The surface this antibody Fv covers on ZapA, a cell division protein from an unclassified Prevotella, combines a helical face, a neighbouring pair of strands and nearby loops. It mixes acidic side chains with tyrosines and other residues that offer nonpolar surface. The structures below are computed, and every outcome comes from comparing predicted interfaces, with nothing measured.

Target sequence: MRKLFKNKEKKHLKIHIYEWDIDVYVPENEEQRYIKAAENVSQKIEAYMDIYVRQQYVPQKSYMEILLMTLLDIAVTSTEKERVLGFNKFWRRINNIIKNK

Starting Fv: VH: QVQLVQSGAEVKKPGSSVKVSCKAFGGTFSNFAYSWVRQAPGQGLEWMGRINPLLDLINYAQKFQGRVTLIADKSTNTAYMELSSLRSEDTAVYYCAGMERATASPRPLIWGQGTMVTVSS VL: DIQMTQSPSSLSASVGDRVTITCRASQGIIIQLAWYQQKPEKAPKSLIYAASRLQSGVPSRFSGSGSGTDFTLTISSLQPEDFATYYCQQRMSFPFTFGGGTKVEIK

Predicted complex (target, then binder):
Amino acid sequence: MRKLFKNKEKKHLKIHIYEWDIDVYVPENEEQRYIKAAENVSQKIEAYMDIYVRQQYVPQKSYMEILLMTLLDIAVTSTEKERVLGFNKFWRRINNIIKNK
Amino acid sequence: QVQLVQSGAEVKKPGSSVKVSCKAFGGTFSNFAYSWVRQAPGQGLEWMGRINPLLDLINYAQKFQGRVTLIADKSTNTAYMELSSLRSEDTAVYYCAGMERATASPRPLIWGQGTMVTVSS
Amino acid sequence: DIQMTQSPSSLSASVGDRVTITCRASQGIIIQLAWYQQKPEKAPKSLIYAASRLQSGVPSRFSGSGSGTDFTLTISSLQPEDFATYYCQQRMSFPFTFGGGTKVEIK
Repeated sequence: MRKLFKNKEKKHLKIHIYEWDIDVYVPENEEQRYIKAAENVSQKIEAYMDIYVRQQYVPQKSYMEILLMTLLDIAVTSTEKERVLGFNKFWRRINNIIKNK
Repeated sequence: QVQLVQSGAEVKKPGSSVKVSCKAFGGTFSNFAYSWVRQAPGQGLEWMGRINPLLDLINYAQKFQGRVTLIADKSTNTAYMELSSLRSEDTAVYYCAGMERATASPRPLIWGQGTMVTVSS
Repeated sequence: DIQMTQSPSSLSASVGDRVTITCRASQGIIIQLAWYQQKPEKAPKSLIYAASRLQSGVPSRFSGSGSGTDFTLTISSLQPEDFATYYCQQRMSFPFTFGGGTKVEIK
């Protein structure tokens, strides 16, 4: 089947992450997924700010550390999912190819 | 669209306590952190404390530590501020203000209408 | 506690004037600063957050700038409805302290 669908056009989306707006170009019909991801990121940043910065009375993390902690948390979660789902998905894809030859 | 509606004006005697309510309408109560701010007649705004029900965090300004208690009641969608050992200097309008946890769009701090508390003999 | 020093404490201006209000933090707050407008006998209204970002529905004649310790609220062309008291607030760390306010009055 030749590409019945041309490359999905990317749509401009202005996304609010914590206290910044960024302009991103996302695949068509992926807007809600990006919006939800931005919400999750923002909520993690906000929680870390409340716990590690706003309290003032323990060695406080810098603003940069809060952002890096958020990135690390997301990366660890993503890597764990990729390890499980990606491995099984790869072998499932291979089996389908063999079975349908 | 969230609205915060506060309890009515109160007149209190020195040494007593007051409990001001702040009921949230049109949103999910637990998605907001609730700040309390007061304003004495002719004076500026003074931050008293904040309760964040989602994180189970409560923070008070040192000036009010020991006299103020913040409560979030999820079953009634109502935040409360209780101030004890009242003095004439506590005469002020008391505001609740809610900030929704971060979303993919900017949201303002939503203010209640204010509650006048007068402390007099 | 982070102290917020707001100046001037009051000013008189005419419709159409450019108005500038300053706010200084006693220690660095990056961009964790908000501006509020309050009219007599009313609750404050949010104008600006994160030092420079306008709240939804706020006229574009309002702008904020600054980072670190020094911040400015500017009204580019004062309108009759802008006569009010303005407050800054730092939101970097608890307690989230306010500046003393700036009353903008009719000249």

Binder residues are marked HC or LC for the heavy or light chain, and unmarked residues belong to ZapA. Numbering is sequential along each chain.

At the start, HC R50 forms a salt bridge with D50, HC N52 hydrogen bonds to it, and HC L55 and HC L57 rest against it. The third HC loop reaches Q43, E46 and H16. The first and second LC loops meet Y63, E19 and D21, while the third lies along R54 to Q56.

The first mutant has three LC swaps: Q to F at position 32, A to Y at position 50 and R to Y at position 91. Computed binding goes up, and this becomes the current lead. LC F32 gives up the glutamine's hydrogen bond to E19 and settles against Y18, M49 and Y63. LC Y50 keeps the alanine's contact with E19 and also reaches Y18, while LC Y91 retains the backbone hydrogen bond to R54. Covering the tyrosine and methionine patch with rings probably helps, though no single swap can take the credit.

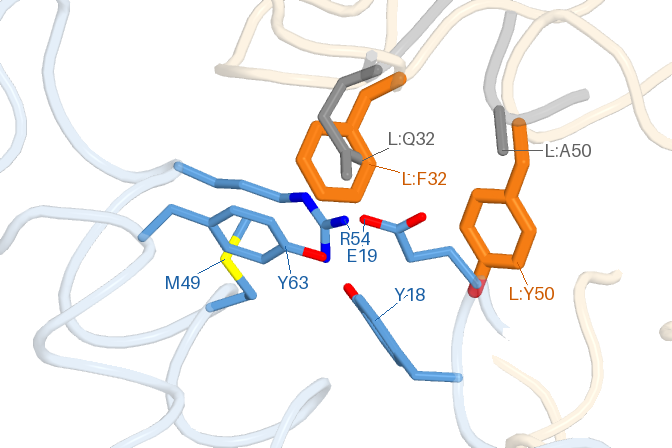
LC Q to F at position 32 and A to Y at position 50, with old side chains gray, new ones orange, and target Y18, E19, M49, R54 and Y63 blue. Throughout, dashed lines are the polar contacts of just the one model drawn; the text counts only contacts that most of the models share.

Next, HC R to V at position 50 is paired with LC F to Q at position 96. The mutant is far inferior by the score. It cannot be placed reliably on ZapA, so its contacts are unknown. Valine cannot replace the arginine's salt bridge to D50, and glutamine lacks the ring that lay against R54. Either loss could be responsible.

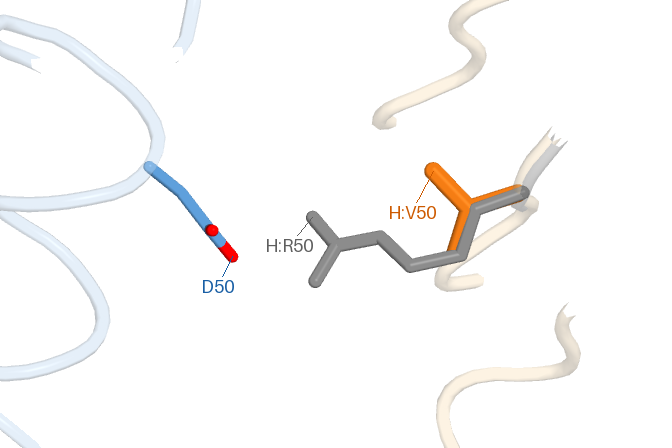
HC R to V at position 50 beside target D50, with the mutant laid onto the current lead's pose.

With LC S to A at position 93 alone, computed binding is essentially unchanged, and the lead keeps its serine. That serine sits against R54, whereas alanine only grazes V53 and R54. The hydroxyl appears to contribute little here.

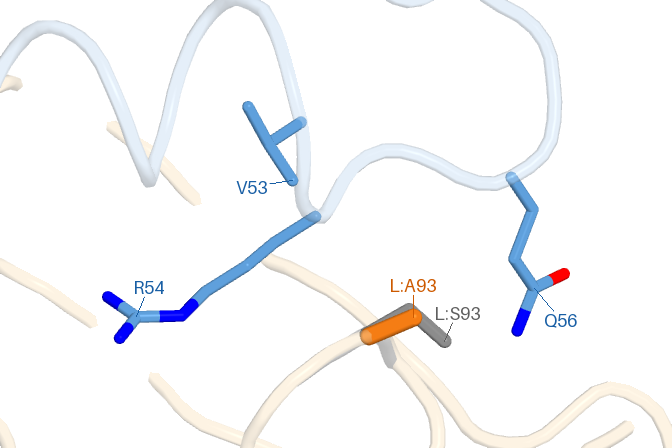
LC S to A at position 93, with target V53, R54 and Q56.

Two HC swaps follow, L to N at position 55 and S to G at position 105. Computed binding goes down sharply, and no dependable binding geometry emerges. In the lead, HC L55 covers A47 and D50, while HC S105 only brushes H16. Asparagine may be a poor substitute for that nonpolar cover, or glycine may loosen the third HC loop.

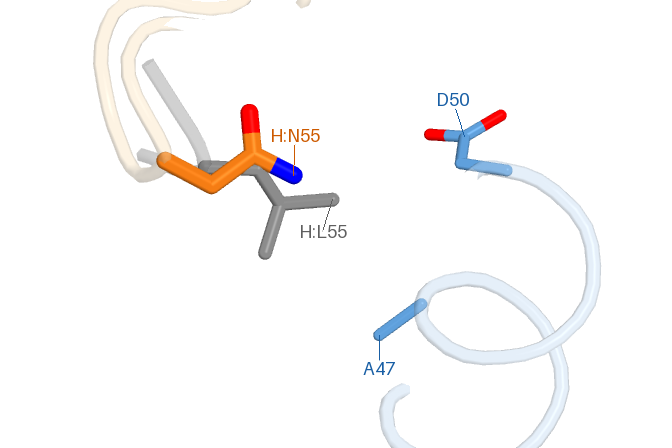
HC L to N at position 55 near target A47 and D50, superimposed on the current lead's pose.

Combining HC S to E at position 105 with LC F to E at position 32 gives a mutant that is inferior by the score. HC E105 stays as marginal to H16 as the serine was. LC E32 trades the ring's packing for hydrogen bonds to Y18 and Y63 and a salt bridge to R54, but it also sits near the negative E19. Repulsion and the cost of stripping water from a carboxylate may outweigh those new bonds.

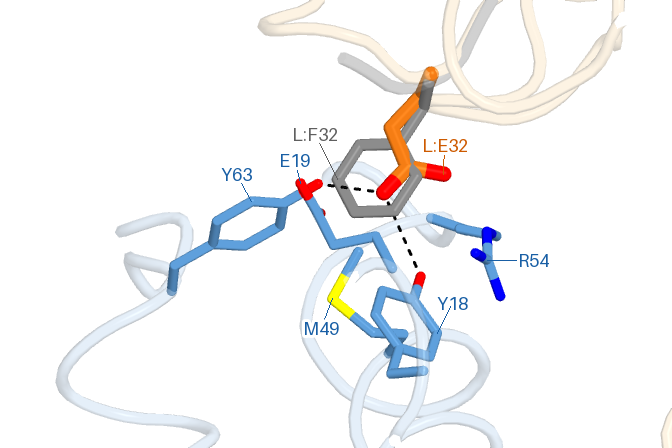
LC F to E at position 32 among target Y18, E19, M49, R54 and Y63.

Another mutant carries HC P to N at position 106 and LC I to V at position 31. It is superior by the score, and both swaps enter the current lead. Their own contacts do not explain why: neither residue at HC position 106 holds a steady contact in this comparison, and LC V31 touches E19 as isoleucine did. Elsewhere, HC R107 now leans on E46, and LC R53 gains contact with E19 and a hydrogen bond to the Y18 backbone. The benefit may come indirectly, through repositioned neighbours.

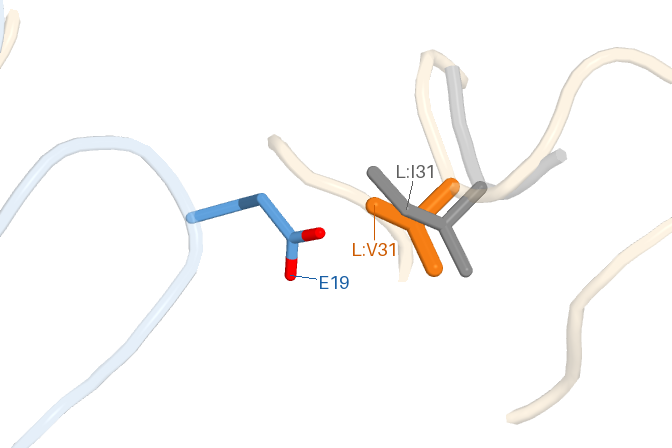
LC I to V at position 31 next to target E19.

With HC A to L at position 102 and LC F to I at position 32, computed binding goes down a long way. HC L102 keeps the backbone hydrogen bond to Q43 and adds contact with Y18 and S42. LC I32, however, only skims Y18, R54 and Y63, and HC R107 stops packing against E46. A branched side chain seems to fill the phenylalanine's place poorly, although the leucine may share the blame.

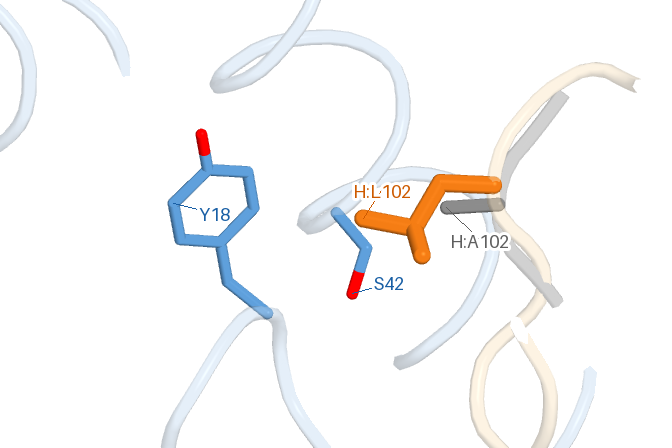
HC A to L at position 102, with target Y18 and S42.

Swapping HC N to L at position 52 and LC F to M at position 96 leaves the mutant inferior by the score. Leucine cannot make the asparagine's hydrogen bond to D50, and methionine hardly reaches R54, where the ring used to rest. HC L55 also loses its contact with D50. A looser hold on D50, R54 or both is the likely cost.

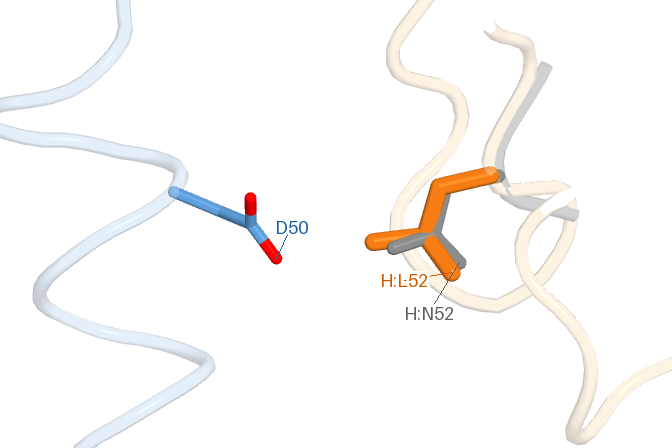
HC N to L at position 52 beside target D50.

The next pair is HC A to G at position 102 and LC S to D at position 93. Computed binding goes down steeply, with no trustworthy placement to inspect. Glycine could in principle keep the backbone bond to Q43, but it makes the loop more flexible. Aspartate brings a charge to where serine met R54. Since alanine is tolerated at LC position 93, losing the hydroxyl alone is an unlikely explanation.

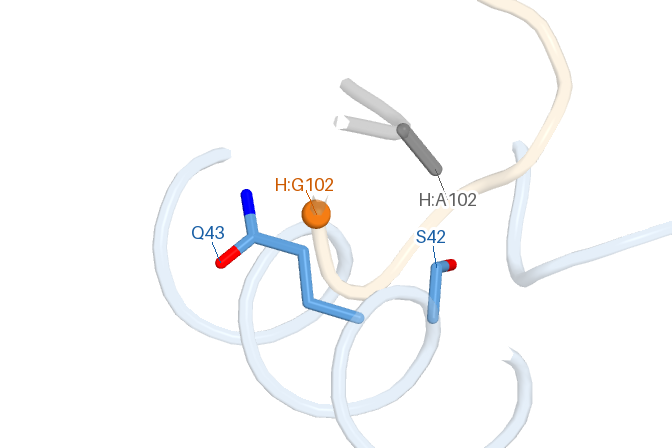
HC A to G at position 102 near target S42 and Q43, overlaid on the current lead's pose.

A mutant with HC R to T at position 50 and LC F to L at position 32 is far inferior by the score. Its position on ZapA is too uncertain to read contacts from. The swaps remove both the charge that paired with D50 and the ring that covered Y18, M49 and Y63. This fits the earlier results at both positions without separating their effects.

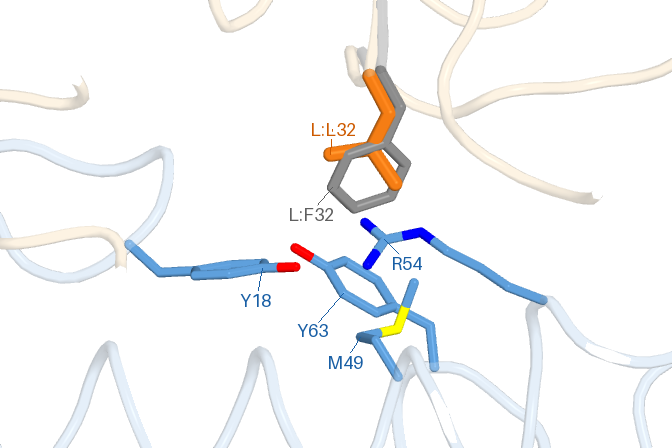
LC F to L at position 32, laid onto the current lead's pose with target Y18, M49, R54 and Y63.

Now take two LC swaps, F to E at position 32 and Y to A at position 50. Computed binding goes down. LC E32 again bonds to Y18, Y63 and R54 while lying close to the like charge of E19, and LC A50 touches E19 but no longer Y18. HC R107 gains a salt bridge to E19, yet HC A102 loses its bond to Q43. New polar contacts apparently do not make up for the aromatic cover.

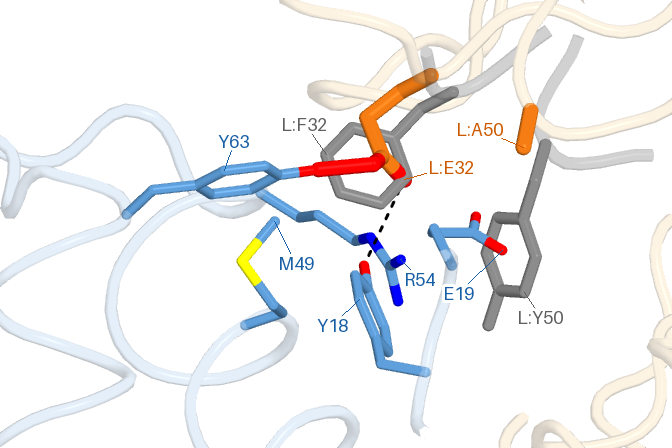
LC F to E at position 32 and Y to A at position 50, with target Y18, E19, M49, R54 and Y63.

HC A to P at position 102 comes on its own. Computed binding goes up, making this the current lead. Proline preserves the backbone hydrogen bond to Q43 and fits against Y18, S42 and E46, while LC M92 gains contact with M49. Here the credit belongs to one swap. The compact ring probably fills space while steadying the loop. Leucine also reached Y18 and S42, but its partner swap prevents a clean comparison.

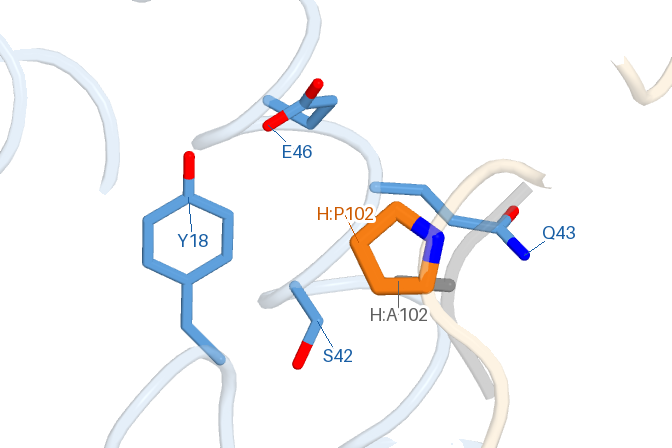
HC A to P at position 102 among target Y18, S42, Q43 and E46.

The following mutant combines HC A to K at position 33, HC P to S at position 108 and LC I to V at position 29. It is about level by the score, so none of these is carried forward. Where alanine had no steady contact, HC K33 forms salt bridges with E46 and D50. It also approaches the positive R54, and packing is lost between HC L55 and D50 and between HC R107 and E46. Gains and losses may cancel. The other two positions make no lasting target contact before or after.

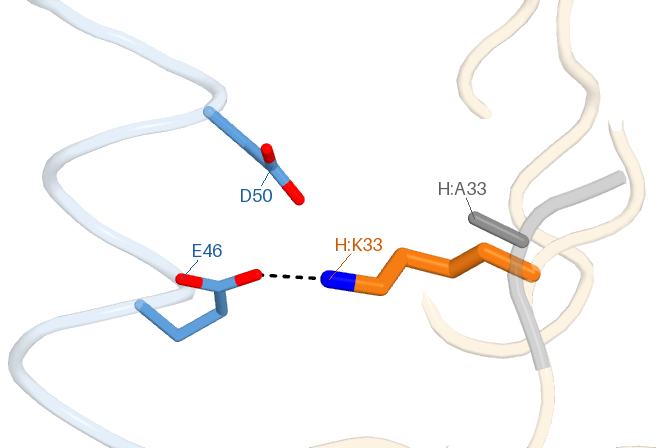
HC A to K at position 33, with target E46 and D50.

Putting HC P to E at position 102 together with LC Y to D at position 50 makes computed binding go down. HC E102 lies against Y18, S42 and Q43 but lacks the proline's E46 contact and backbone bond to Q43. HC R101 loses its hydrogen bond to Q43 too. LC D50 scarcely meets Y18 and E19, which the tyrosine covered. Beyond these losses, added carboxylates probably suit this acidic surface poorly.

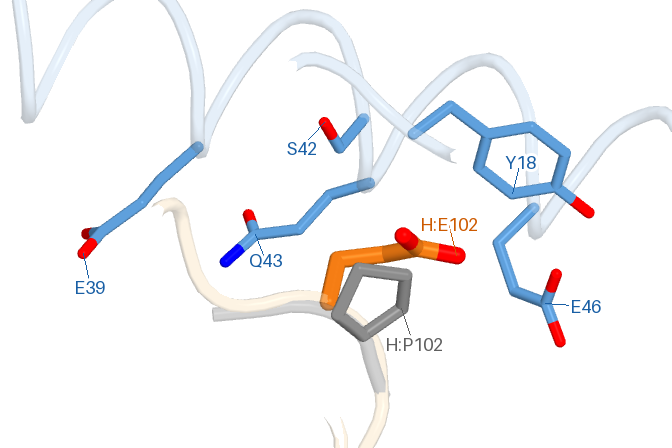
HC P to E at position 102, with target Y18, E39, S42, Q43 and E46.

With LC Y to L at position 50 and LC R to N at position 53, the mutant is inferior by the score by a wide margin. Leucine keeps contact with E19 but misses Y18. Asparagine finds a hydrogen bond to H16, at the price of the arginine's salt bridge to D21 and its bonds to the Y18 and E19 backbone. Together, the swaps seem to weaken the modelled grip on the strand region.

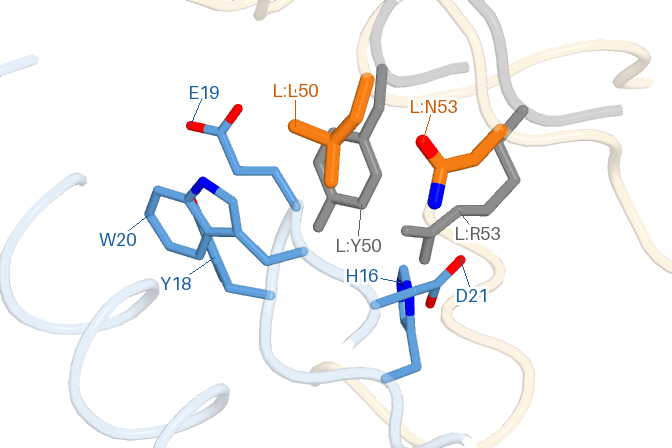
LC R to N at position 53 and Y to L at position 50, with target H16, Y18, E19, W20 and D21.

The best design overall is the lead carrying HC P102, HC N106, LC V31, LC F32, LC Y50 and LC Y91. It is far superior to the start by the score, and its interface is predicted with moderate confidence.

Final Fv: VH: QVQLVQSGAEVKKPGSSVKVSCKAFGGTFSNFAYSWVRQAPGQGLEWMGRINPLLDLINYAQKFQGRVTLIADKSTNTAYMELSSLRSEDTAVYYCAGMERPTASNRPLIWGQGTMVTVSS VL: DIQMTQSPSSLSASVGDRVTITCRASQGIIVFLAWYQQKPEKAPKSLIYYASRLQSGVPSRFSGSGSGTDFTLTISSLQPEDFATYYCQQYMSFPFTFGGGTKVEIK

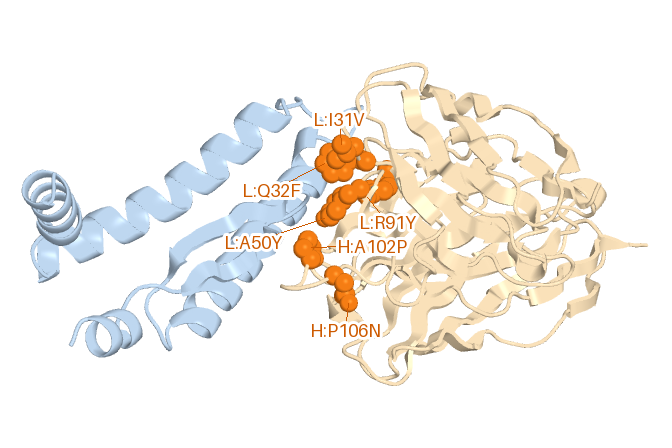
The whole final complex, with ZapA pale blue, the binder pale orange and side chains that differ from the start as orange spheres.

For this target, the predictions favor aromatic rings at LC positions 32 and 50, covering Y18, M49, Y63 and E19, and proline at HC position 102 against the helix. Proline is the only improvement isolated by a single swap, so the other preferences are inferred from combinations. Around D50, the favored set is a positive HC R50, a hydrogen-bonding HC N52 and a nonpolar HC L55. A long, positive LC R53 suits D21 and the nearby backbone, and the rings of LC F94 and LC F96 lie along R54, although LC F94 is never varied. LC position 93 accepts serine or alanine.

The predictions argue against acidic or aliphatic replacements for the rings at LC positions 32 and 50, against glycine at HC positions 102 and 105, and against giving up the arginines that pair with D50 and D21. They also give little reason to add a salt bridge if it costs existing packing or places a like charge nearby.